# Mutations in a nanobody modelled against a Cytophaga AIG2-like protein

The target is a gamma-glutamylcyclotransferase AIG2-like domain-containing protein from Cytophaga.

Target sequence: MHIFVYGTLKKTYKNLNAFTAVFHANTEWLCHAVVKGDMYMKDWYPALKLGGENLVFGEIYRINSPVLLETIDQYEDAITQEEYAIKLKHLDPITSDYVRRHIRIDDMECWIYEYLGEVSERMRIENGVFEMR

Starting nanobody (VHH), numbered sequentially: QVQLQESGGGLVQAGGSLRLSCAGSGRTSSIIMTAWFRQAPGKEREFVSSIFFRGGPTVYRDSVKGRFTIARDNAANAVYLQMNSLKPEDTAVYYCAADLKNEPDSYWGQGTQVTVSS

The predicted pose of the binder on its target:
Amino acid sequence: MHIFVYGTLKKTYKNLNAFTAVFHANTEWLCHAVVKGDMYMKDWYPALKLGGENLVFGEIYRINSPVLLETIDQYEDAITQEEYAIKLKHLDPITSDYVRRHIRIDDMECWIYEYLGEVSERMRIENGVFEMR
Amino acid sequence: QVQLQESGGGLVQAGGSLRLSCAGSGRTSSIIMTAWFRQAPGKEREFVSSIFFRGGPTVYRDSVKGRFTIARDNAANAVYLQMNSLKPEDTAVYYCAADLKNEPDSYWGQGTQVTVSS
């Protein structure tokens, strides 16, 4: 299975926290990639809103351990796209920071984390590239 | 602030066992993940195992899977690494690290030496 990352989990991002090391020890880097979306700086981390005409630059990894995806969900405070849809249908409160979505990038099916919180234009990263601060 | 202290390292013969402890103090309720890493002389620090505070999945480096077990004791604010069937290549300084919710940097312990003799 594949994942597209655009923030602190990128190989080129140099914040060497423990979870970044866990991620890289359990994945295989494949390529650079691009998705349509708007990227924001929320405090110290990136927030992606999918869609629109702008581009977000990231990297695709192969997940070698089936359990790693659950690990990333917990780290990101994310819900699945299926859980998100159920909560919306039932008008249940959503407290998660991200929803994990499945999208197609070129000929690959990829997981991606979309930010659910509020953003403003002041937070926008115009060139779609999250970089080391 | 969170402070981490490893213990339980030592010298053991190949095939033996050790149990490492990572004791946390300070704002331990904010910890979302604890992980073990190791570093042999002249080598890069490498991932060993990780565990989430809220009972999520455990993850292991392939070379230790089936030999090492990570476990958490929330009442003691501690994470353990049970190391069985030890090999000379497991010789390293072992570090625990914790990530906190909404903080960019990890907290690291000082390390504990594990030496496996043949």
């Amino acid at each position: 299975m594949h994942i597209f990352v655009y923030g602190t989990l990128k190989k080129t991002y140099k914040n060497l926290n423990a979870f970044t090391a866990v991620f890289h020890a359990n994945t295989e880097w494949l390529c650079h990639a691009v998705v349509k979306g708007d990227m924001y700086m929320k405090d110290w981390y990136p927030a992606l809103k999918l869609g629109g005409e702008n581009l977000v630059f990231g990297e695709i990894y192969r997940i070698n351990s089936p359990v790693l995806l659950e690990t990333i969900d917990q780290y990101e405070d994310a819900i699945t796209q299926e859980e998100y849809a159920i909560k919306l249908k039932h008008l249940d409160p959503i407290t998660s920071d991200y929803v994990r979505r499945h999208i197609r990038i070129d000929d690959m099916e990829c997981w991606i984390y979309e930010y659910l919180g509020e953003v403003s234009e002041r937070m926008r990263i115009e060139n779609g590239v999250f970089e080391m601060r | 602030q969170v402070q981490l202290q490893e213990s339980g390292g030592g010298l053991v013969q190949a095939g033996g066992s050790l149990r490492l402890s990572c004791a946390g103090s300070g704002r331990t309720s904010s910890i979302i993940m604890t992980a073990w890493f190791r570093q042999a002389p002249g080598k890069e620090r490498e991932f060993v195992s990780s565990i989430f505070f809220r009972g999520g999945p455990t993850v292991y480096r392939d070379s230790v899977k089936g030999r090492f077990t990570i476990a958490r004791d929330n009442a003691a604010n501690a994470v353990y690494l049970q190391m069985n069937s030890l090999k000379p290549e497991d010789t390293a300084v072992y570090y625990c690290a914790a990530d906190l919710k909404n903080e960019p940097d990890s907290y690291w312990g000082q390390g504990t030496q594990v030496t496996v003799s043949s």

The target site comprises helical residues, including Ala18, Phe19, Val22, Thr71, Gln74 and Tyr75, and loop residues such as Asn17 and Trp44. All three nanobody CDRs and framework residues Phe37 and Phe47 contact it. Structures and binding changes come from computational prediction, not measurement. Each mutant is made from and compared with the working design, the best so far.

## G55R

Predicted binding by the G55R mutant trails that of the starting design. In CDR2, Gly55 has no stable contact, whereas Arg55 forms a backbone hydrogen bond with target Gln74. Binder Ile32 loses target Tyr75, however, and binder Pro57 loses target Glu70, which may outweigh the new bond.

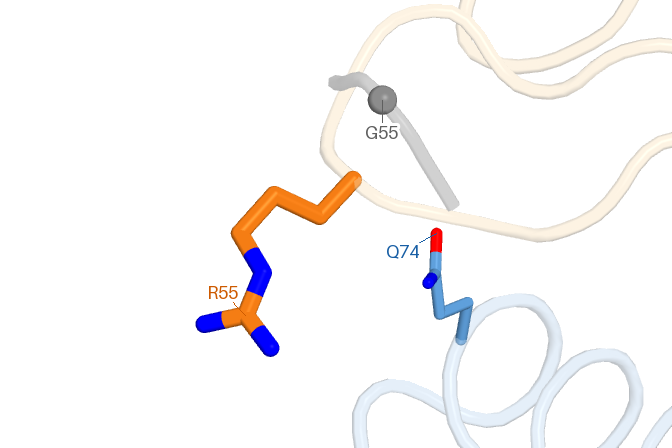
G55R beside target Gln74, with the old side chain gray, the new one orange and target residues blue. These views use one predicted model apiece and draw its polar contacts as dashes; the discussion ignores those that don't recur across predictions.

## E103F

With E103F, predicted binding holds steady. Glutamate and phenylalanine at this CDR3 position both only graze target Trp44, so the ring adds little packing. Binder Asn102 loses its backbone hydrogen bond to Trp44 at no evident net cost.

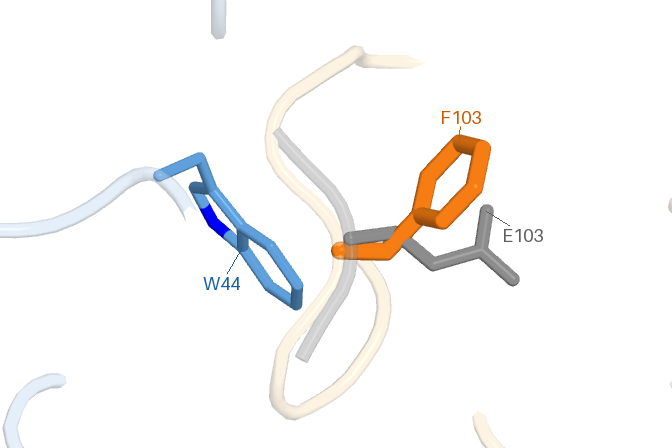
E103F beside target Trp44.

## S106L

S106L is predicted to weaken the interaction greatly. Ser106 in CDR3 rests against target Asn17 and hydrogen-bonds to the Ala18 backbone. Leucine is larger and lacks the hydroxyl, and the mutant cannot be placed reliably on the target.

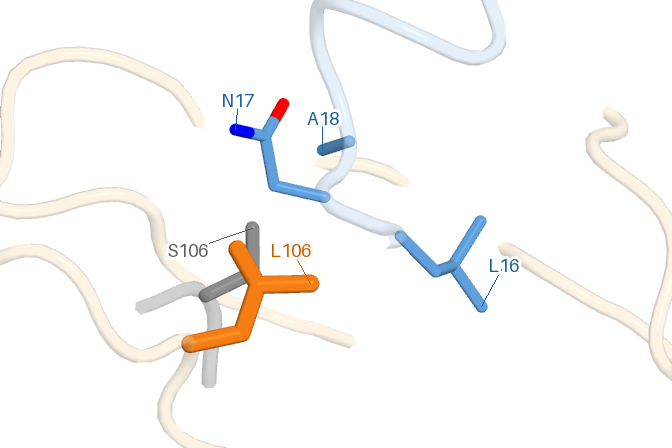
S106L with target Leu16, Asn17 and Ala18.

## P57H

According to the prediction, P57H binds about as well as the working design. In CDR2, histidine keeps proline's packing against target Val67, Glu70 and Thr71 and adds a hydrogen bond to Glu70. Binder Arg54 gains a backbone hydrogen bond with target Gln74, but binder Phe52 loses Gln74 and Tyr75, so the changes may cancel.

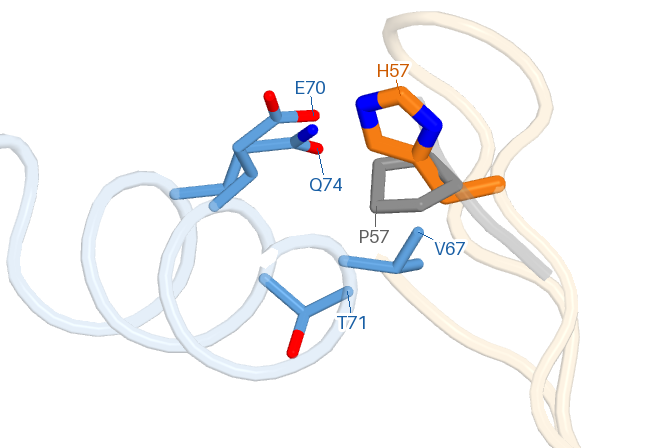
P57H with target Val67, Glu70, Thr71 and Gln74.

## M33D

Modelled binding is severely impaired in the M33D mutant. Met33 in CDR1 lies against target Ala18, Phe19 and Val22, while aspartate yields no dependable binding arrangement. Burying a short, charged side chain on this nonpolar patch is probably costly.

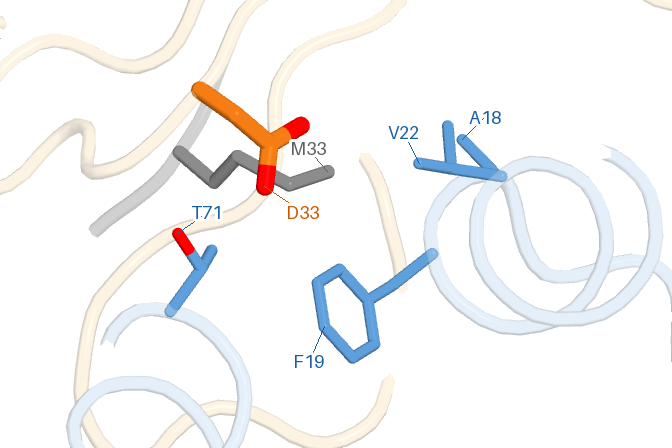
M33D with target Ala18, Phe19, Val22 and Thr71.

## P104M

Predicted binding by P104M resembles that of the working design. Methionine in CDR3 retains proline's packing on target Trp44, reaches Met132 and forms a backbone hydrogen bond with Asn17. Binder Ser106 no longer packs against Asn17, possibly offsetting these gains.

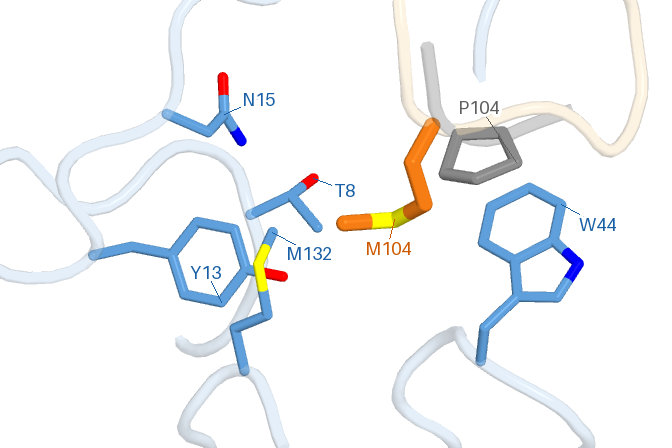
P104M with target Thr8, Tyr13, Asn15, Trp44 and Met132.

## S106E

With S106E, predicted binding deteriorates sharply. No reliable complex emerges to replace serine's contacts with target Asn17 and Ala18. Glutamate can accept hydrogen bonds, but its length and charge may be hard to accommodate beside the target backbone.

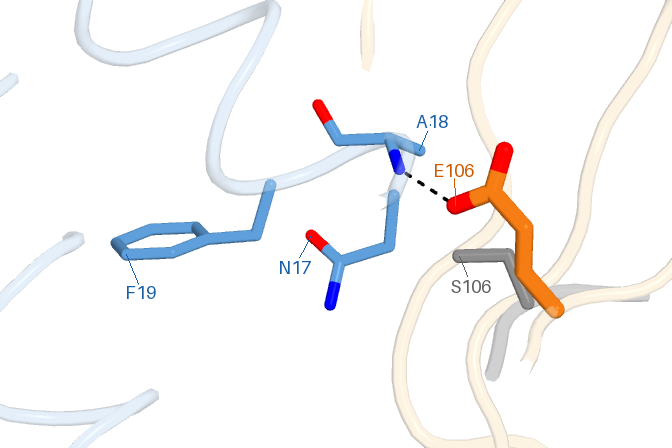
S106E with target Asn17, Ala18 and Phe19.

## S106R

S106R is expected to weaken the interaction drastically, again leaving the nanobody's placement uncertain. Nonpolar, acidic and basic replacements all fare alike, and all are larger than serine. This suggests a need for a small side chain that can hydrogen-bond to the backbone of target Ala18.

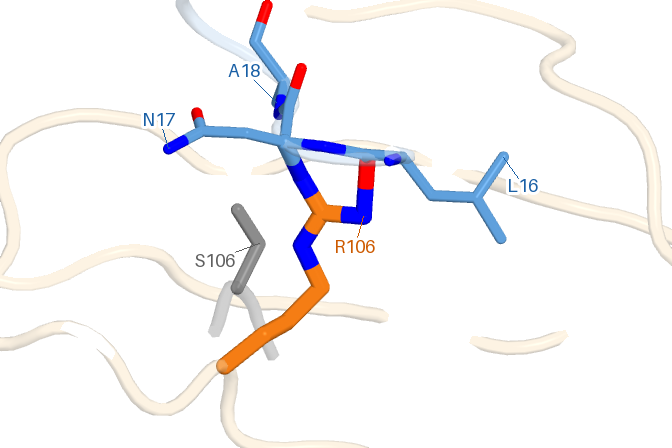
S106R with target Leu16, Asn17 and Ala18.

## D99R

According to the prediction, D99R binds far worse than the working design. Asp99 in CDR3 contacts target Ala18 and Tyr75 and hydrogen-bonds to the Phe19 backbone. A carboxylate suits the exposed backbone NH groups near the start of a helix. Arginine, long and positive, cannot fill that role, which may explain why no credible complex results.

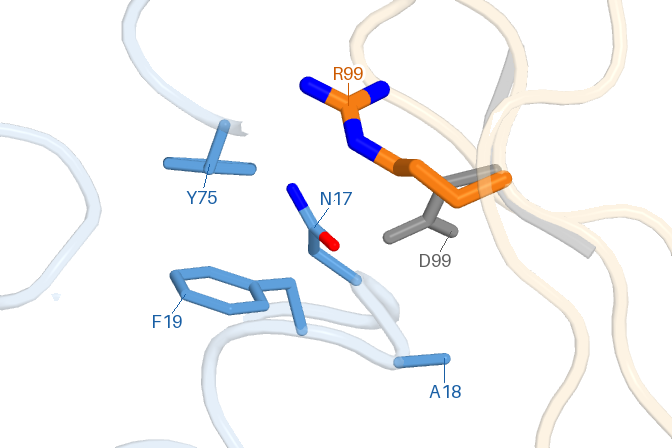
D99R with target Asn17, Ala18, Phe19 and Tyr75.

## K101R

Modelled binding is essentially unchanged by K101R. Lys101 in CDR3 forms a salt bridge with target Asp77, whereas arginine only brushes Gln74, Tyr75 and Asp77. The bridge therefore seems to contribute little.

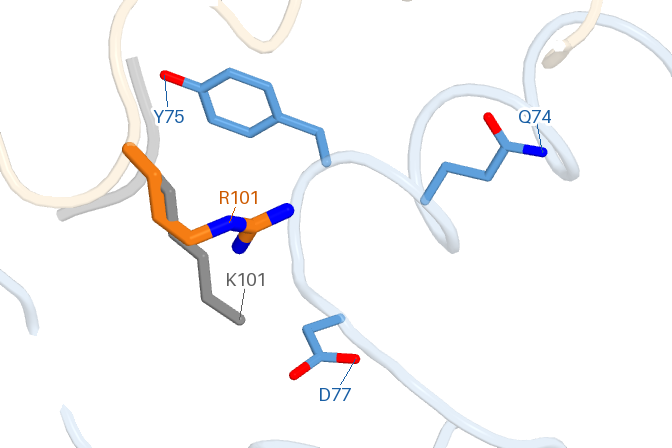
K101R with target Gln74, Tyr75 and Asp77.

## D105S

Predicted binding by D105S far surpasses that of the working design. Asp105 in CDR3 has no persistent target contact, and serine only skims target Leu16 and Asn17, so direct contacts do not explain the gain. Removing a charge near binder Asp99 may help the loop settle. D105S becomes the working design.

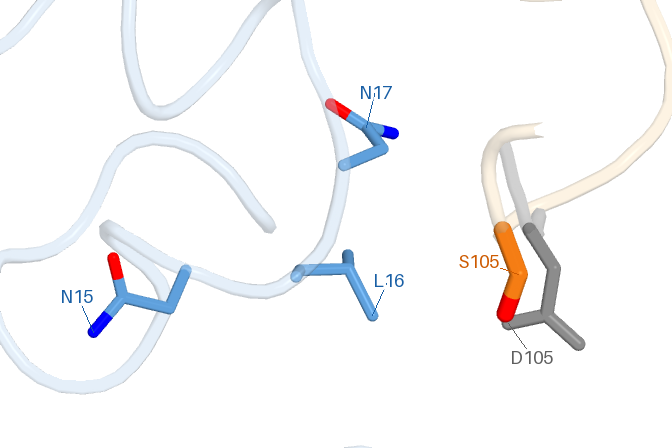
D105S with target Asn15, Leu16 and Asn17.

## P104Q

With P104Q, predicted binding deteriorates. In the D105S background, Pro104 packs against target Trp44 and has a backbone hydrogen bond with Asn17; glutamine keeps only the packing. Methionine, tolerated in the earlier background, made both contacts, so the lost bond or greater polarity is a likelier cause than removal of the proline ring itself.

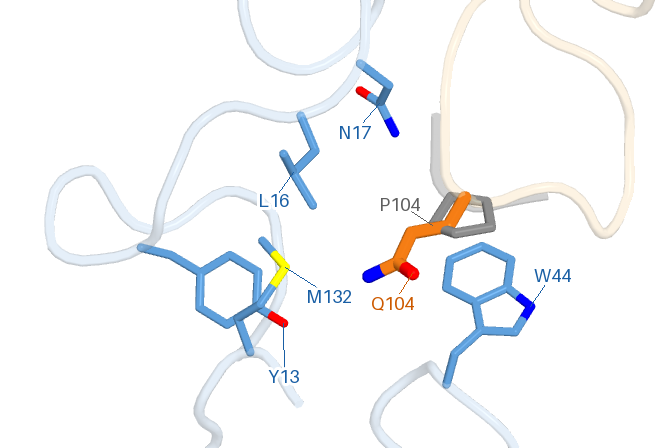
P104Q with target Tyr13, Leu16, Asn17, Trp44 and Met132.

## T58L

T58L is predicted to weaken the interaction. Both threonine and leucine at this CDR2 position make only marginal contact with target Val67, leaving the decline unexplained by contacts. Threonine may better support the local strand conformation.

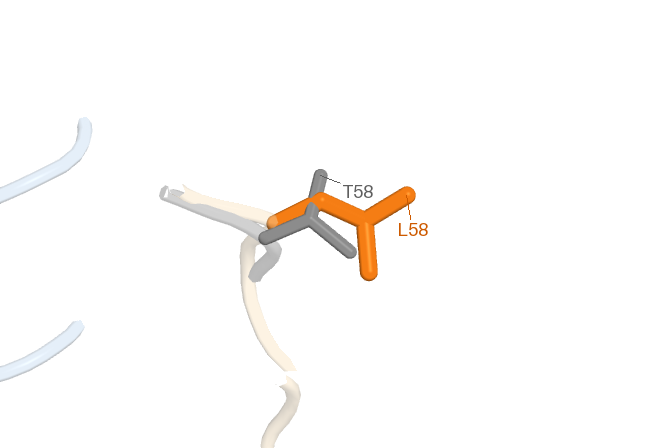
T58L, with no target residue near enough to be drawn.

## S105P

According to the prediction, S105P binds worse than the working design. Proline, like serine, only grazes target Leu16 and Asn17. Binder Asn102 and Pro104 gain packing against target Tyr45 and Leu16, respectively, but binder Met33 loses target Val22, and Pro104 loses its backbone hydrogen bond with Asn17. A second consecutive proline may constrain CDR3 unfavorably.

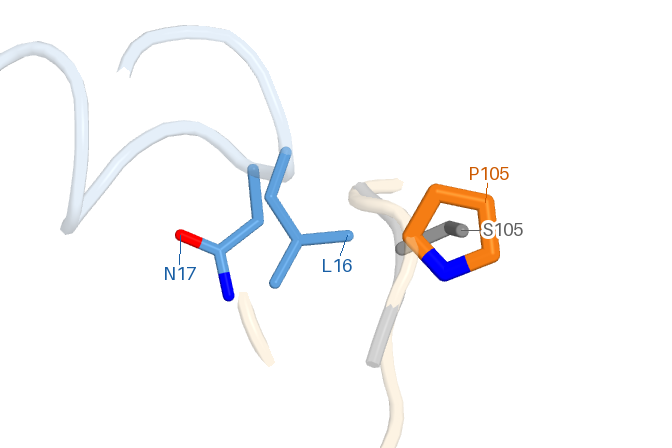
S105P with target Leu16 and Asn17.

## N102G

Modelled binding is improved in the N102G mutant. Glycine preserves asparagine's backbone hydrogen bond with target Trp44, and its flexibility may let CDR3 adjust. Binder Met33 gains packing and Asp99 a hydrogen bond with target Tyr75, while binder Arg54 gains a backbone hydrogen bond with target Gln74. These apparently outweigh the loss of Met33's contact with target Val22 and binder Phe52's with target Phe19. The working design becomes N102G/D105S.

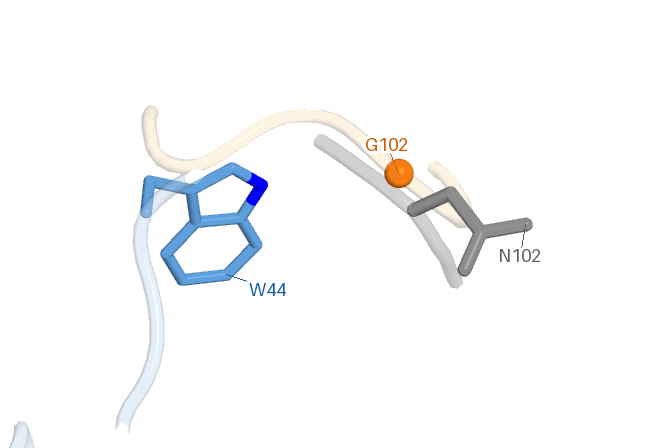
N102G beside target Trp44.

## M33F

Predicted binding by M33F surpasses that of the working design. Met33 here packs against target Ala18, Phe19 and Tyr75; phenylalanine keeps all three and adds Val22 and Thr71, although binder Arg54 loses its bond with target Gln74. The ring probably fills this largely hydrophobic patch more completely, consistent with the poor result for aspartate. M33F is retained.

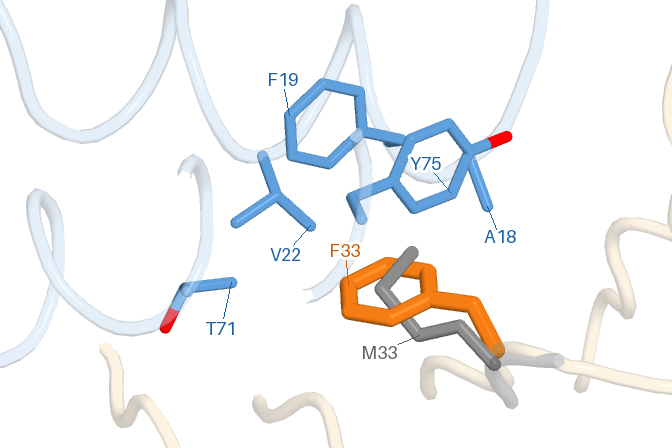
M33F with target Ala18, Phe19, Val22, Thr71 and Tyr75.

## Final design and interface preferences

The best design overall is M33F/N102G/D105S, with a confidently modelled interface and far better predicted binding than the starting nanobody.

Final sequence: QVQLQESGGGLVQAGGSLRLSCAGSGRTSSIIFTAWFRQAPGKEREFVSSIFFRGGPTVYRDSVKGRFTIARDNAANAVYLQMNSLKPEDTAVYYCAADLKGEPSSYWGQGTQVTVSS

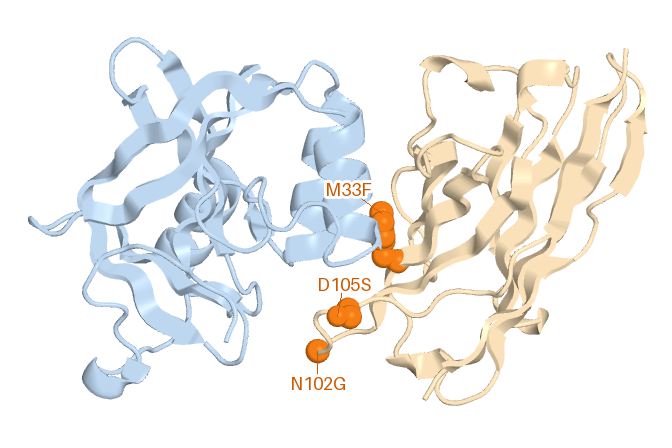
The final complex, with the target pale blue, the binder pale orange and side chains that differ from the start as orange spheres.

The predictions favor a large hydrophobic side chain at binder position 33, with phenylalanine the best tested, spanning target Ala18, Phe19, Val22, Thr71 and Tyr75. Binder Ile32, Phe37, Phe47, Phe52, Pro57 and Val59 supply the surrounding packing on the target helices, though only Pro57 is varied here.

In CDR3, they favor short polar side chains, Asp99 and Ser106, that hydrogen-bond to the target backbone at Ala18 and Phe19. They also favor glycine at binder position 102, serine at 105 and a nonpolar residue at 104 against target Trp44, with the backbone bond to target Asn17 preserved.

The predictions argue most strongly against aspartate at binder position 33, arginine at 99 and larger residues at 106. Aspartate or proline at 105, glutamine at 104, arginine at 55 and leucine at 58 are also disfavored. Extra contacts at the mutated position bring no predicted benefit in several mutants that lose others nearby, so each mutation is best judged across the whole interface.